Interviewer: The target is a CsbD-like protein from Advenella, possibly a single domain of it: MIIFKNKWKADAFKVILKERWINLSTDELTEIGGDPEKLMSILQFDYGYPRKAAEREVKSFWASYSAAHV

The starting binder is an antibody Fv, numbered sequentially along each chain: VH: QVQLQESGPGLVKPSETLSLTCTVSGGDDDYDNYAVGWIRQPPGKGLEWIGSISYSGSTEYNPSLKSRVTISVDTSKNQFSLKMNSMTAADTAVYYCARLRLRYIYGSGEPRRGTVRYWGQGTLVTVSS VL: QSALTQPPSVSGAPGQRVAISCTGSSAIIGNDNYVHWYQQLPRTAPKLLIYGGDIRPSGVPDRFSGSQSGTSASLVITGLQPEDEADYFCQSNDSDTDSLVFGTGTKVTVL

Predicted structure:
Amino acid sequence: MIIFKNKWKADAFKVILKERWINLSTDELTEIGGDPEKLMSILQFDYGYPRKAAEREVKSFWASYSAAHV
Amino acid sequence: QVQLQESGPGLVKPSETLSLTCTVSGGDDDYDNYAVGWIRQPPGKGLEWIGSISYSGSTEYNPSLKSRVTISVDTSKNQFSLKMNSMTAADTAVYYCARLRLRYIYGSGEPRRGTVRYWGQGTLVTVSS
Amino acid sequence: QSALTQPPSVSGAPGQRVAISCTGSSAIIGNDNYVHWYQQLPRTAPKLLIYGGDIRPSGVPDRFSGSQSGTSASLVITGLQPEDEADYFCQSNDSDTDSLVFGTGTKVTVL
Repeated sequence: MIIFKNKWKADAFKVILKERWINLSTDELTEIGGDPEKLMSILQFDYGYPRKAAEREVKSFWASYSAAHV
Repeated sequence: QVQLQESGPGLVKPSETLSLTCTVSGGDDDYDNYAVGWIRQPPGKGLEWIGSISYSGSTEYNPSLKSRVTISVDTSKNQFSLKMNSMTAADTAVYYCARLRLRYIYGSGEPRRGTVRYWGQGTLVTVSS
Repeated sequence: QSALTQPPSVSGAPGQRVAISCTGSSAIIGNDNYVHWYQQLPRTAPKLLIYGGDIRPSGVPDRFSGSQSGTSASLVITGLQPEDEADYFCQSNDSDTDSLVFGTGTKVTVL
């Protein structure tokens, strides 16, 4: 779970999410916020990911993001 | 803040054609993720999907209504139209236009219908002599 | 007759928990067919309440929750408030006809 200190960082994260998953809507990006569980649920719904695939994609994304953004 | 506004006549004579227009405003420009649908609700009753159209003009219709329904889009005006022929008293209802969030199947390039994300206010259409 | 069945009404006192069921065939619930829920206040248009089985849109209070298993889905309202008195509809897609399908509707009464 990422909690953003300001709107600029929250907006920047939405851009990174959208770049990775182009089909996420503006509403869904807001609803995900910094919550990996919501991202996983939305990927299963919007992209039709099988549950295990969604878990792997979210875990990989979070690890990569955390390494690049301390 | 997506807004949808229905417009058209509130009274239609039996056997005539209903013509409604929906104007969509606000929201992002991510058109590939959305379609516009028409849904109706007879007074005091449930909801019935009539049909939908993507911004590219691809249509889908309720099989029970398909023979008398045409849905179209004018993307330059953000306007979506419903025409329904051969109206009867059974067609008296509140008519909603709605913005549908399209859904992708994993590994598929073709979007599918998903959720009614935003609803218009609705317009009552009465079919009466 | 709708292919998604809901109880016609449920009721509860303020602060109580109510649950609304939504049942259908495997062509309508299950196999990539998620259930969505809409709240319709008196004389207003429906509003999206839950999508994808359990996801709350922005602005929906966390006292609303959804779940889905097998050919059944459920909407739960905890801490029932007077403003929750409304009609509630579930919705899914019919894989056989490529149609949007709405449930029969449930009136929630707050006592």

Where do they meet?

Designer: On a largely helical surface and its adjoining loops. I'll mark antibody residues VH or VL, so unmarked ones belong to the target. VH arginines face the acidic Asp27, Glu28, Glu31 and Asp46, VL aromatic rings lie against Phe45, and CDR-H1 reaches Lys18, Asn23 and Thr26. All structures and outcomes are computed rather than measured, with changes in binding reflecting how a structure predictor scores each variant's interface.

Interviewer: What happens with VL Tyr34Arg + Tyr51Phe?

Designer: That variant is inferior to the start by the score. In CDR-L1, VL Arg34 still lies against Phe45. So does the framework residue VL Phe51, but it lacks tyrosine's hydroxyl and loses both its hydrogen bond and its packing with Glu31. Either edit could be responsible.

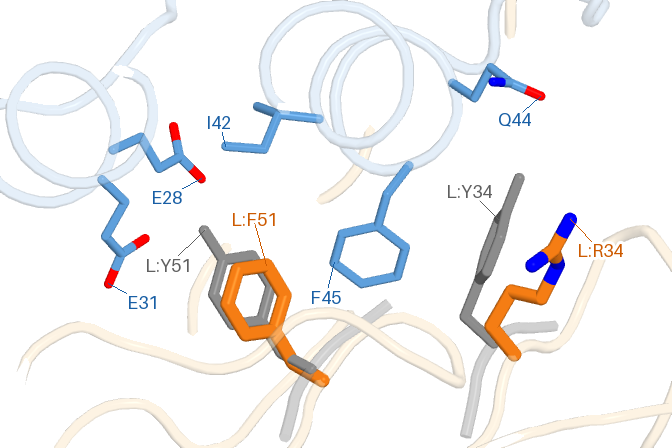
VL Tyr34Arg + Tyr51Phe near Glu31, Gln44 and Phe45, with old side chains gray, new ones orange and target residues blue. Dashes in these pictures mark polar contacts in a single prediction; the description keeps to bonds found in a majority of the models.

Interviewer: And VH Tyr104Phe + Arg117Asp, both in CDR-H3?

Designer: Far inferior by the score. VH Phe104 keeps the backbone hydrogen bond to Asp46, loses the one to Gly48 and now rests on Asn23. VH Arg117 forms salt bridges with Asp27 and Glu31, whereas aspartate finds no stable contact. Placing a negative charge beside those acids is the likelier problem.

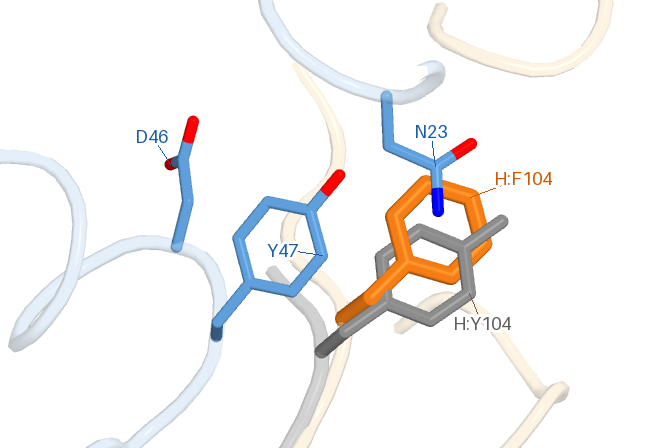
VH Tyr104Phe with Asn23, Asp46 and Tyr47.

Interviewer: What about VL Tyr34Leu alone?

Designer: The score rates it inferior. Leucine still touches Phe45, and VH Thr115 joins it there, while VH Asp28 loses its hydrogen bond to the Thr26 backbone. A flat ring may suit Phe45 better than a branched side chain does.

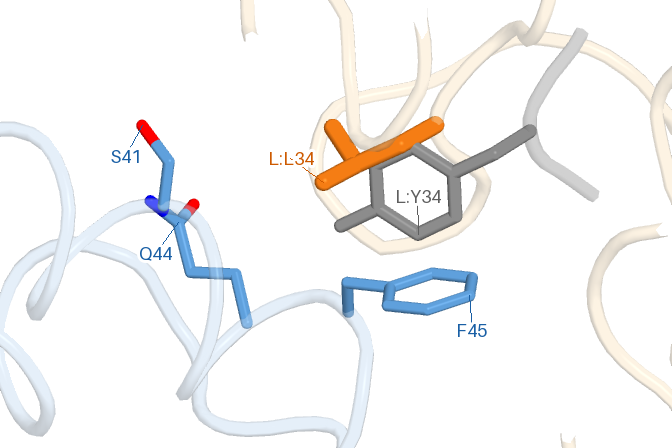
VL Tyr34Leu beside Ser41, Gln44 and Phe45.

Interviewer: How does VH Arg117Lys fare?

Designer: By the score it is far inferior. Lysine keeps the salt bridge to Asp27 but neither packs against it nor pairs with Glu31. VH Tyr34 gains contact with Ser25, while the hydrogen bonds from VH Asp28 to the Thr26 backbone and from VL Ser58 to Glu31 disappear. Charge alone seems insufficient: arginine's broad guanidinium group can span both acids.

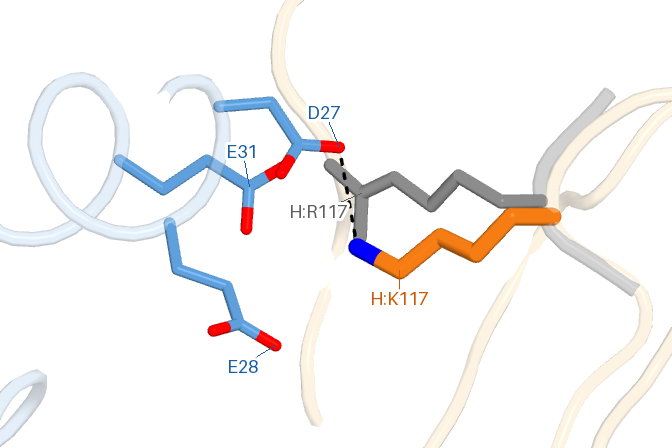
VH Arg117Lys facing Asp27, Glu28 and Glu31.

Interviewer: What comes of VL Tyr51Phe + Ser58Gly?

Designer: A far inferior score. VL Phe51 again keeps Phe45 and lets go of Glu31. In CDR-L2, VL Gly58 preserves the hydrogen bond to Glu31, which comes from its backbone. The missing tyrosine hydroxyl is a suspect, though glycine could also loosen the loop.

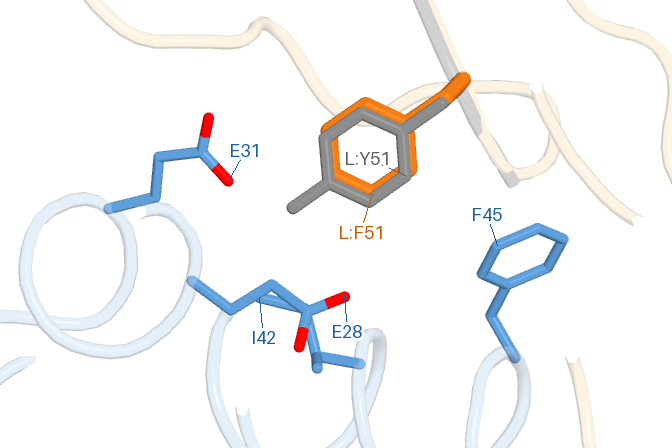
VL Tyr51Phe among Glu28, Glu31, Ile42 and Phe45.

Interviewer: And VH Tyr106Asn + VL Tyr34Leu?

Designer: This pair scores as inferior to the running best, which is still the start. VH Tyr106 in CDR-H3 lies across Gly48, Tyr49 and Pro50, but the smaller asparagine only grazes Tyr47. VL Leu34 stays on Phe45, and VH Asp28 again loses the Thr26 backbone. Since the leucine is inferior by itself, the asparagine's share is unclear.

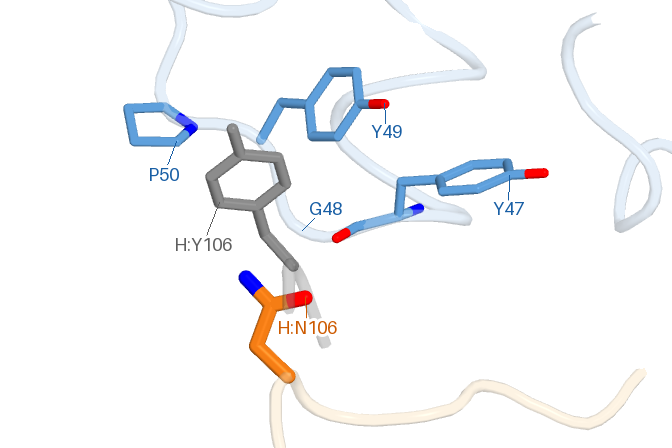
VH Tyr106Asn alongside Tyr47, Gly48, Tyr49 and Pro50.

Interviewer: Where does VH Tyr104Asn + Arg117Asn land?

Designer: It is far inferior by the score. VH Asn104 loses the backbone bonds to Asp46 and Gly48, and neutral VH Asn117 merely brushes Asp27. VL Arg56 gains a backbone hydrogen bond to Lys38, but contacts with Asn23, Thr26 and Pro50 are lost elsewhere. Weakening CDR-H3 in both places probably unsettles the wider interface.

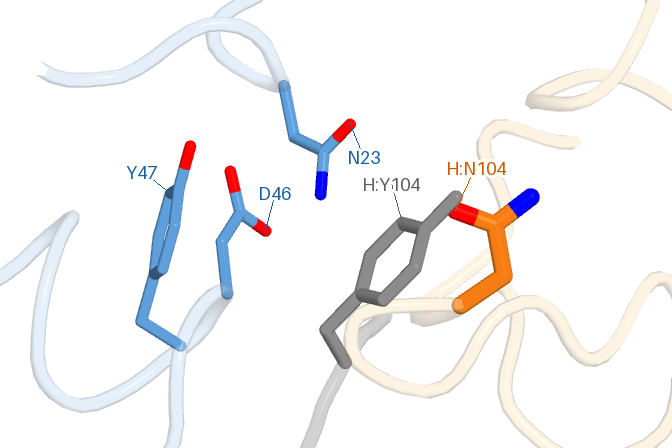
VH Tyr104Asn near Asn23, Asp46 and Tyr47.

Interviewer: What about VH Arg101Leu + VL His36Phe?

Designer: The score puts it down as far inferior. VH Arg101 in CDR-H3 hydrogen-bonds to the Asn23 backbone and forms salt bridges with Glu28 and Asp46, while leucine only leans on Glu28. VL Phe36 in CDR-L1 keeps the Phe45 contact, and VL Tyr34 gains a bond to the Gln44 backbone. I suspect the loss of positive charge between the acids, though the edits aren't separated.

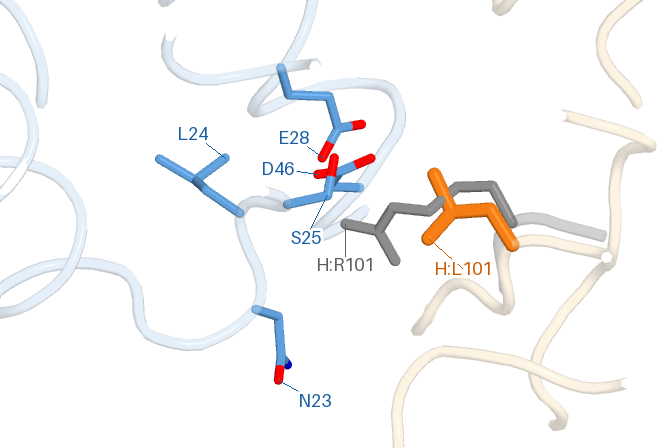
VH Arg101Leu with Asn23, Leu24, Ser25, Glu28 and Asp46.

Interviewer: And VH Arg117Asn + VL Tyr51Ile?

Designer: Far inferior on the score, with no reliable pose from which to read new contacts. Both original side chains engage Glu31, and neither replacement offers the same chemistry, so that part of the target may lose its anchoring.

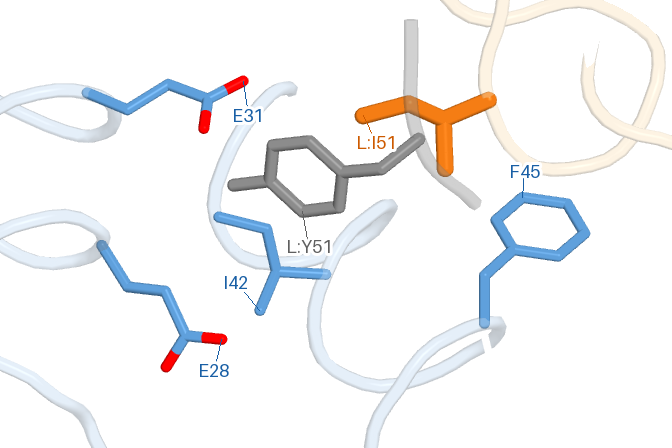
VL Tyr51Ile with Glu28, Glu31, Ile42 and Phe45.

Interviewer: What does VH Asn33Gly do?

Designer: It is about level with the running best by the score, and isn't carried forward. This CDR-H1 asparagine packs against Asn23 and hydrogen-bonds to its backbone, while glycine makes no lasting contact. Those interactions apparently contribute little.

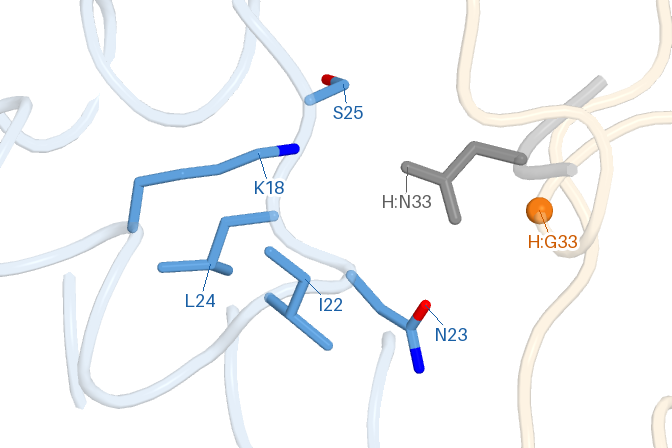
VH Asn33Gly near Lys18, Ile22, Asn23, Leu24 and Ser25.

Interviewer: How about VL Tyr34Leu + Asp54Asn?

Designer: The result is inferior by the score. VL Leu34 remains on Phe45, and VL Asn54 in CDR-L2 hydrogen-bonds to Ser41, which the aspartate hardly reaches. VH Thr115 gains Phe45 and VL Tyr51 gains Ile42, but VH Asp28 loses the Thr26 backbone and VH Asp30 its salt bridge with Lys18. The added contacts don't rescue the leucine variant.

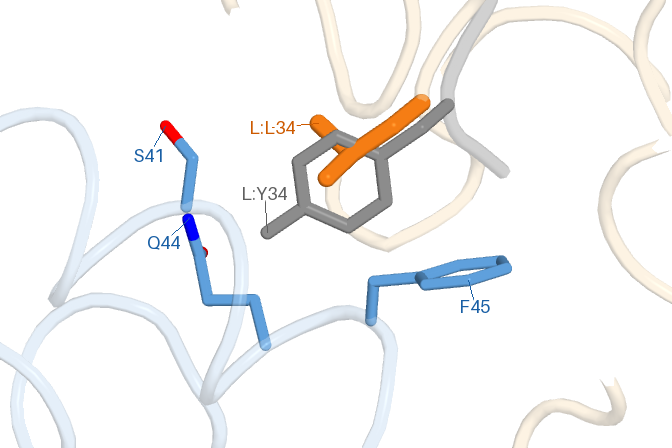
VL Tyr34Leu by Ser41, Gln44 and Phe45, with the old binder overlaid on the new pose.

Interviewer: And VH Arg101Lys?

Designer: It is superior by the score and becomes the running best. Lysine keeps the Asn23 backbone bond and the salt bridges to Glu28 and Asp46, and adds packing against Ser25 and Glu28. VL Tyr34 gains a bond to the Gln44 backbone, while VH Tyr106 slips off Gly48 and Pro50. The slimmer side chain may fit this spot more closely while supplying the same charge.

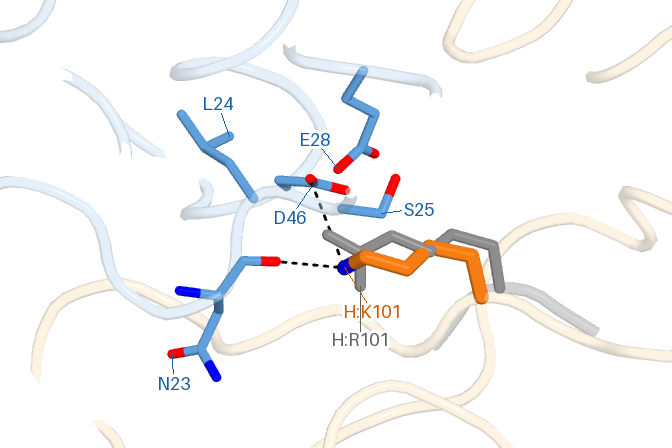
VH Arg101Lys among Asn23, Leu24, Ser25, Glu28 and Asp46.

Interviewer: On that background, what about VH Tyr34Phe + VL Tyr34Asp?

Designer: Inferior to the running best, by the score. VH Phe34 in CDR-H1 packs on Ser25 just as tyrosine does. VL Asp34 touches Phe45 but loses the Gln44 backbone bond. Hydrogen bonds around Ile22 and Asn23 rearrange, VH Tyr106 regains Gly48, and VH Asp28 loosens its hold on Thr26. A small, charged group is plausibly a poor partner for Phe45, though the VH edit may contribute.

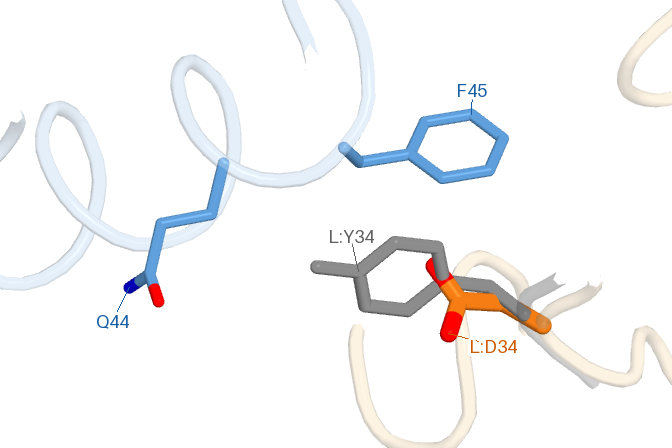
VL Tyr34Asp next to Gln44 and Phe45.

Interviewer: What happens with VL Tyr51Glu?

Designer: That one scores as far inferior, and the prediction settles on no trustworthy pose. Tyrosine offers a hydroxyl to Glu31 and a ring to Phe45. Glutamate supplies neither and would probably repel Glu31.

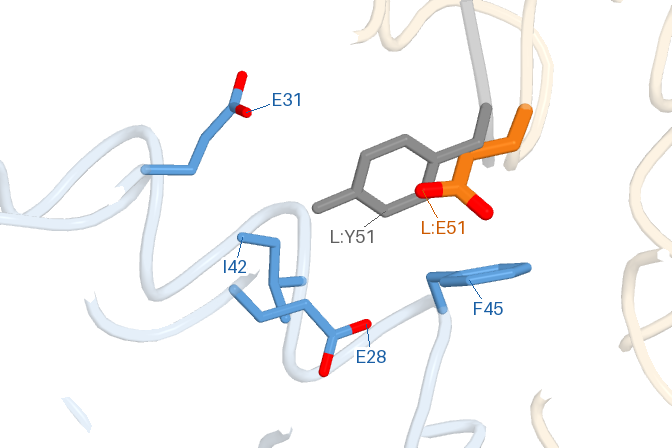
VL Tyr51Glu with Glu28, Glu31, Ile42 and Phe45.

Interviewer: And VH Tyr104His + Thr115Met?

Designer: The score finds it superior, so both edits are carried forward. VH His104 keeps the Asn23 packing and Asp46 backbone bond that tyrosine has in the running best, and adds a hydrogen bond to Asn23. Also in CDR-H3, the longer VH Met115 packs against Phe45, which threonine only skims. Meanwhile the bonds from VH Asn33 to Asn23 and from VL Tyr34 to the Gln44 backbone go, as does VH Lys101's packing on Glu28. Either edit, or both, could explain the gain.

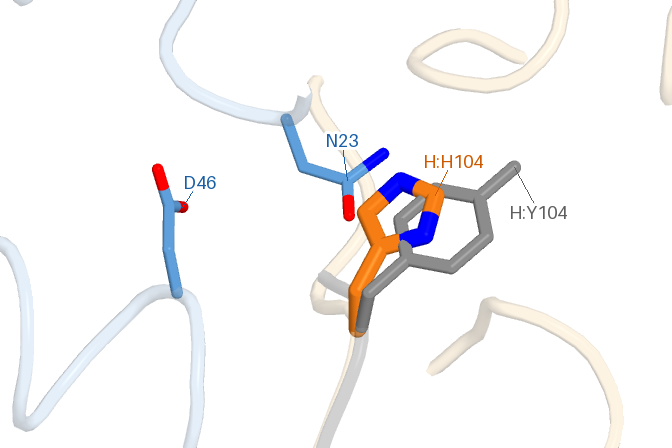
VH Tyr104His beside Asn23 and Asp46.

Interviewer: Which design is best overall?

Designer: The one with VH Arg101Lys + Tyr104His + Thr115Met. It is far superior to the start by the score, and its interface is predicted with confidence. Its sequence is: VH: QVQLQESGPGLVKPSETLSLTCTVSGGDDDYDNYAVGWIRQPPGKGLEWIGSISYSGSTEYNPSLKSRVTISVDTSKNQFSLKMNSMTAADTAVYYCARLKLRHIYGSGEPRRGMVRYWGQGTLVTVSS VL: QSALTQPPSVSGAPGQRVAISCTGSSAIIGNDNYVHWYQQLPRTAPKLLIYGGDIRPSGVPDRFSGSQSGTSASLVITGLQPEDEADYFCQSNDSDTDSLVFGTGTKVTVL

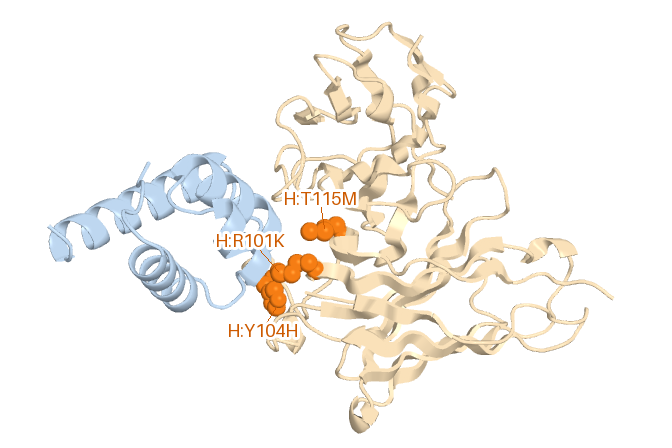
The whole final complex, with the target pale blue, the binder pale orange and side chains that differ from the start as orange spheres.

Interviewer: So what does this target want from a binder?

Designer: The predictions favor positive side chains matched in shape to its acids: arginine at VH 117 to span Asp27 and Glu31, and lysine at VH 101 between Glu28 and Asp46. The same arginine-to-lysine edit lowers predicted binding at the former and raises it at the latter.

They also favor surrounding Phe45. Tyrosine at VL 51 meets it with a ring while reaching Glu31 with its hydroxyl, and tyrosine is the preferred residue among those tried at VL 34. VL His36 and VH Arg103 complete that cluster. Methionine at VH 115, against Phe45, and histidine at VH 104, bonding to Asn23, are supported only as a pair. VH Asp28 on Thr26 and VH Asp30 on Lys18 persist but are untested, and VH Asn33 appears dispensable.

The predictions argue against acidic or neutral replacements at VH 117, stripping the charge from VH 101, and giving up either VL tyrosine, although some of that evidence comes from combined edits.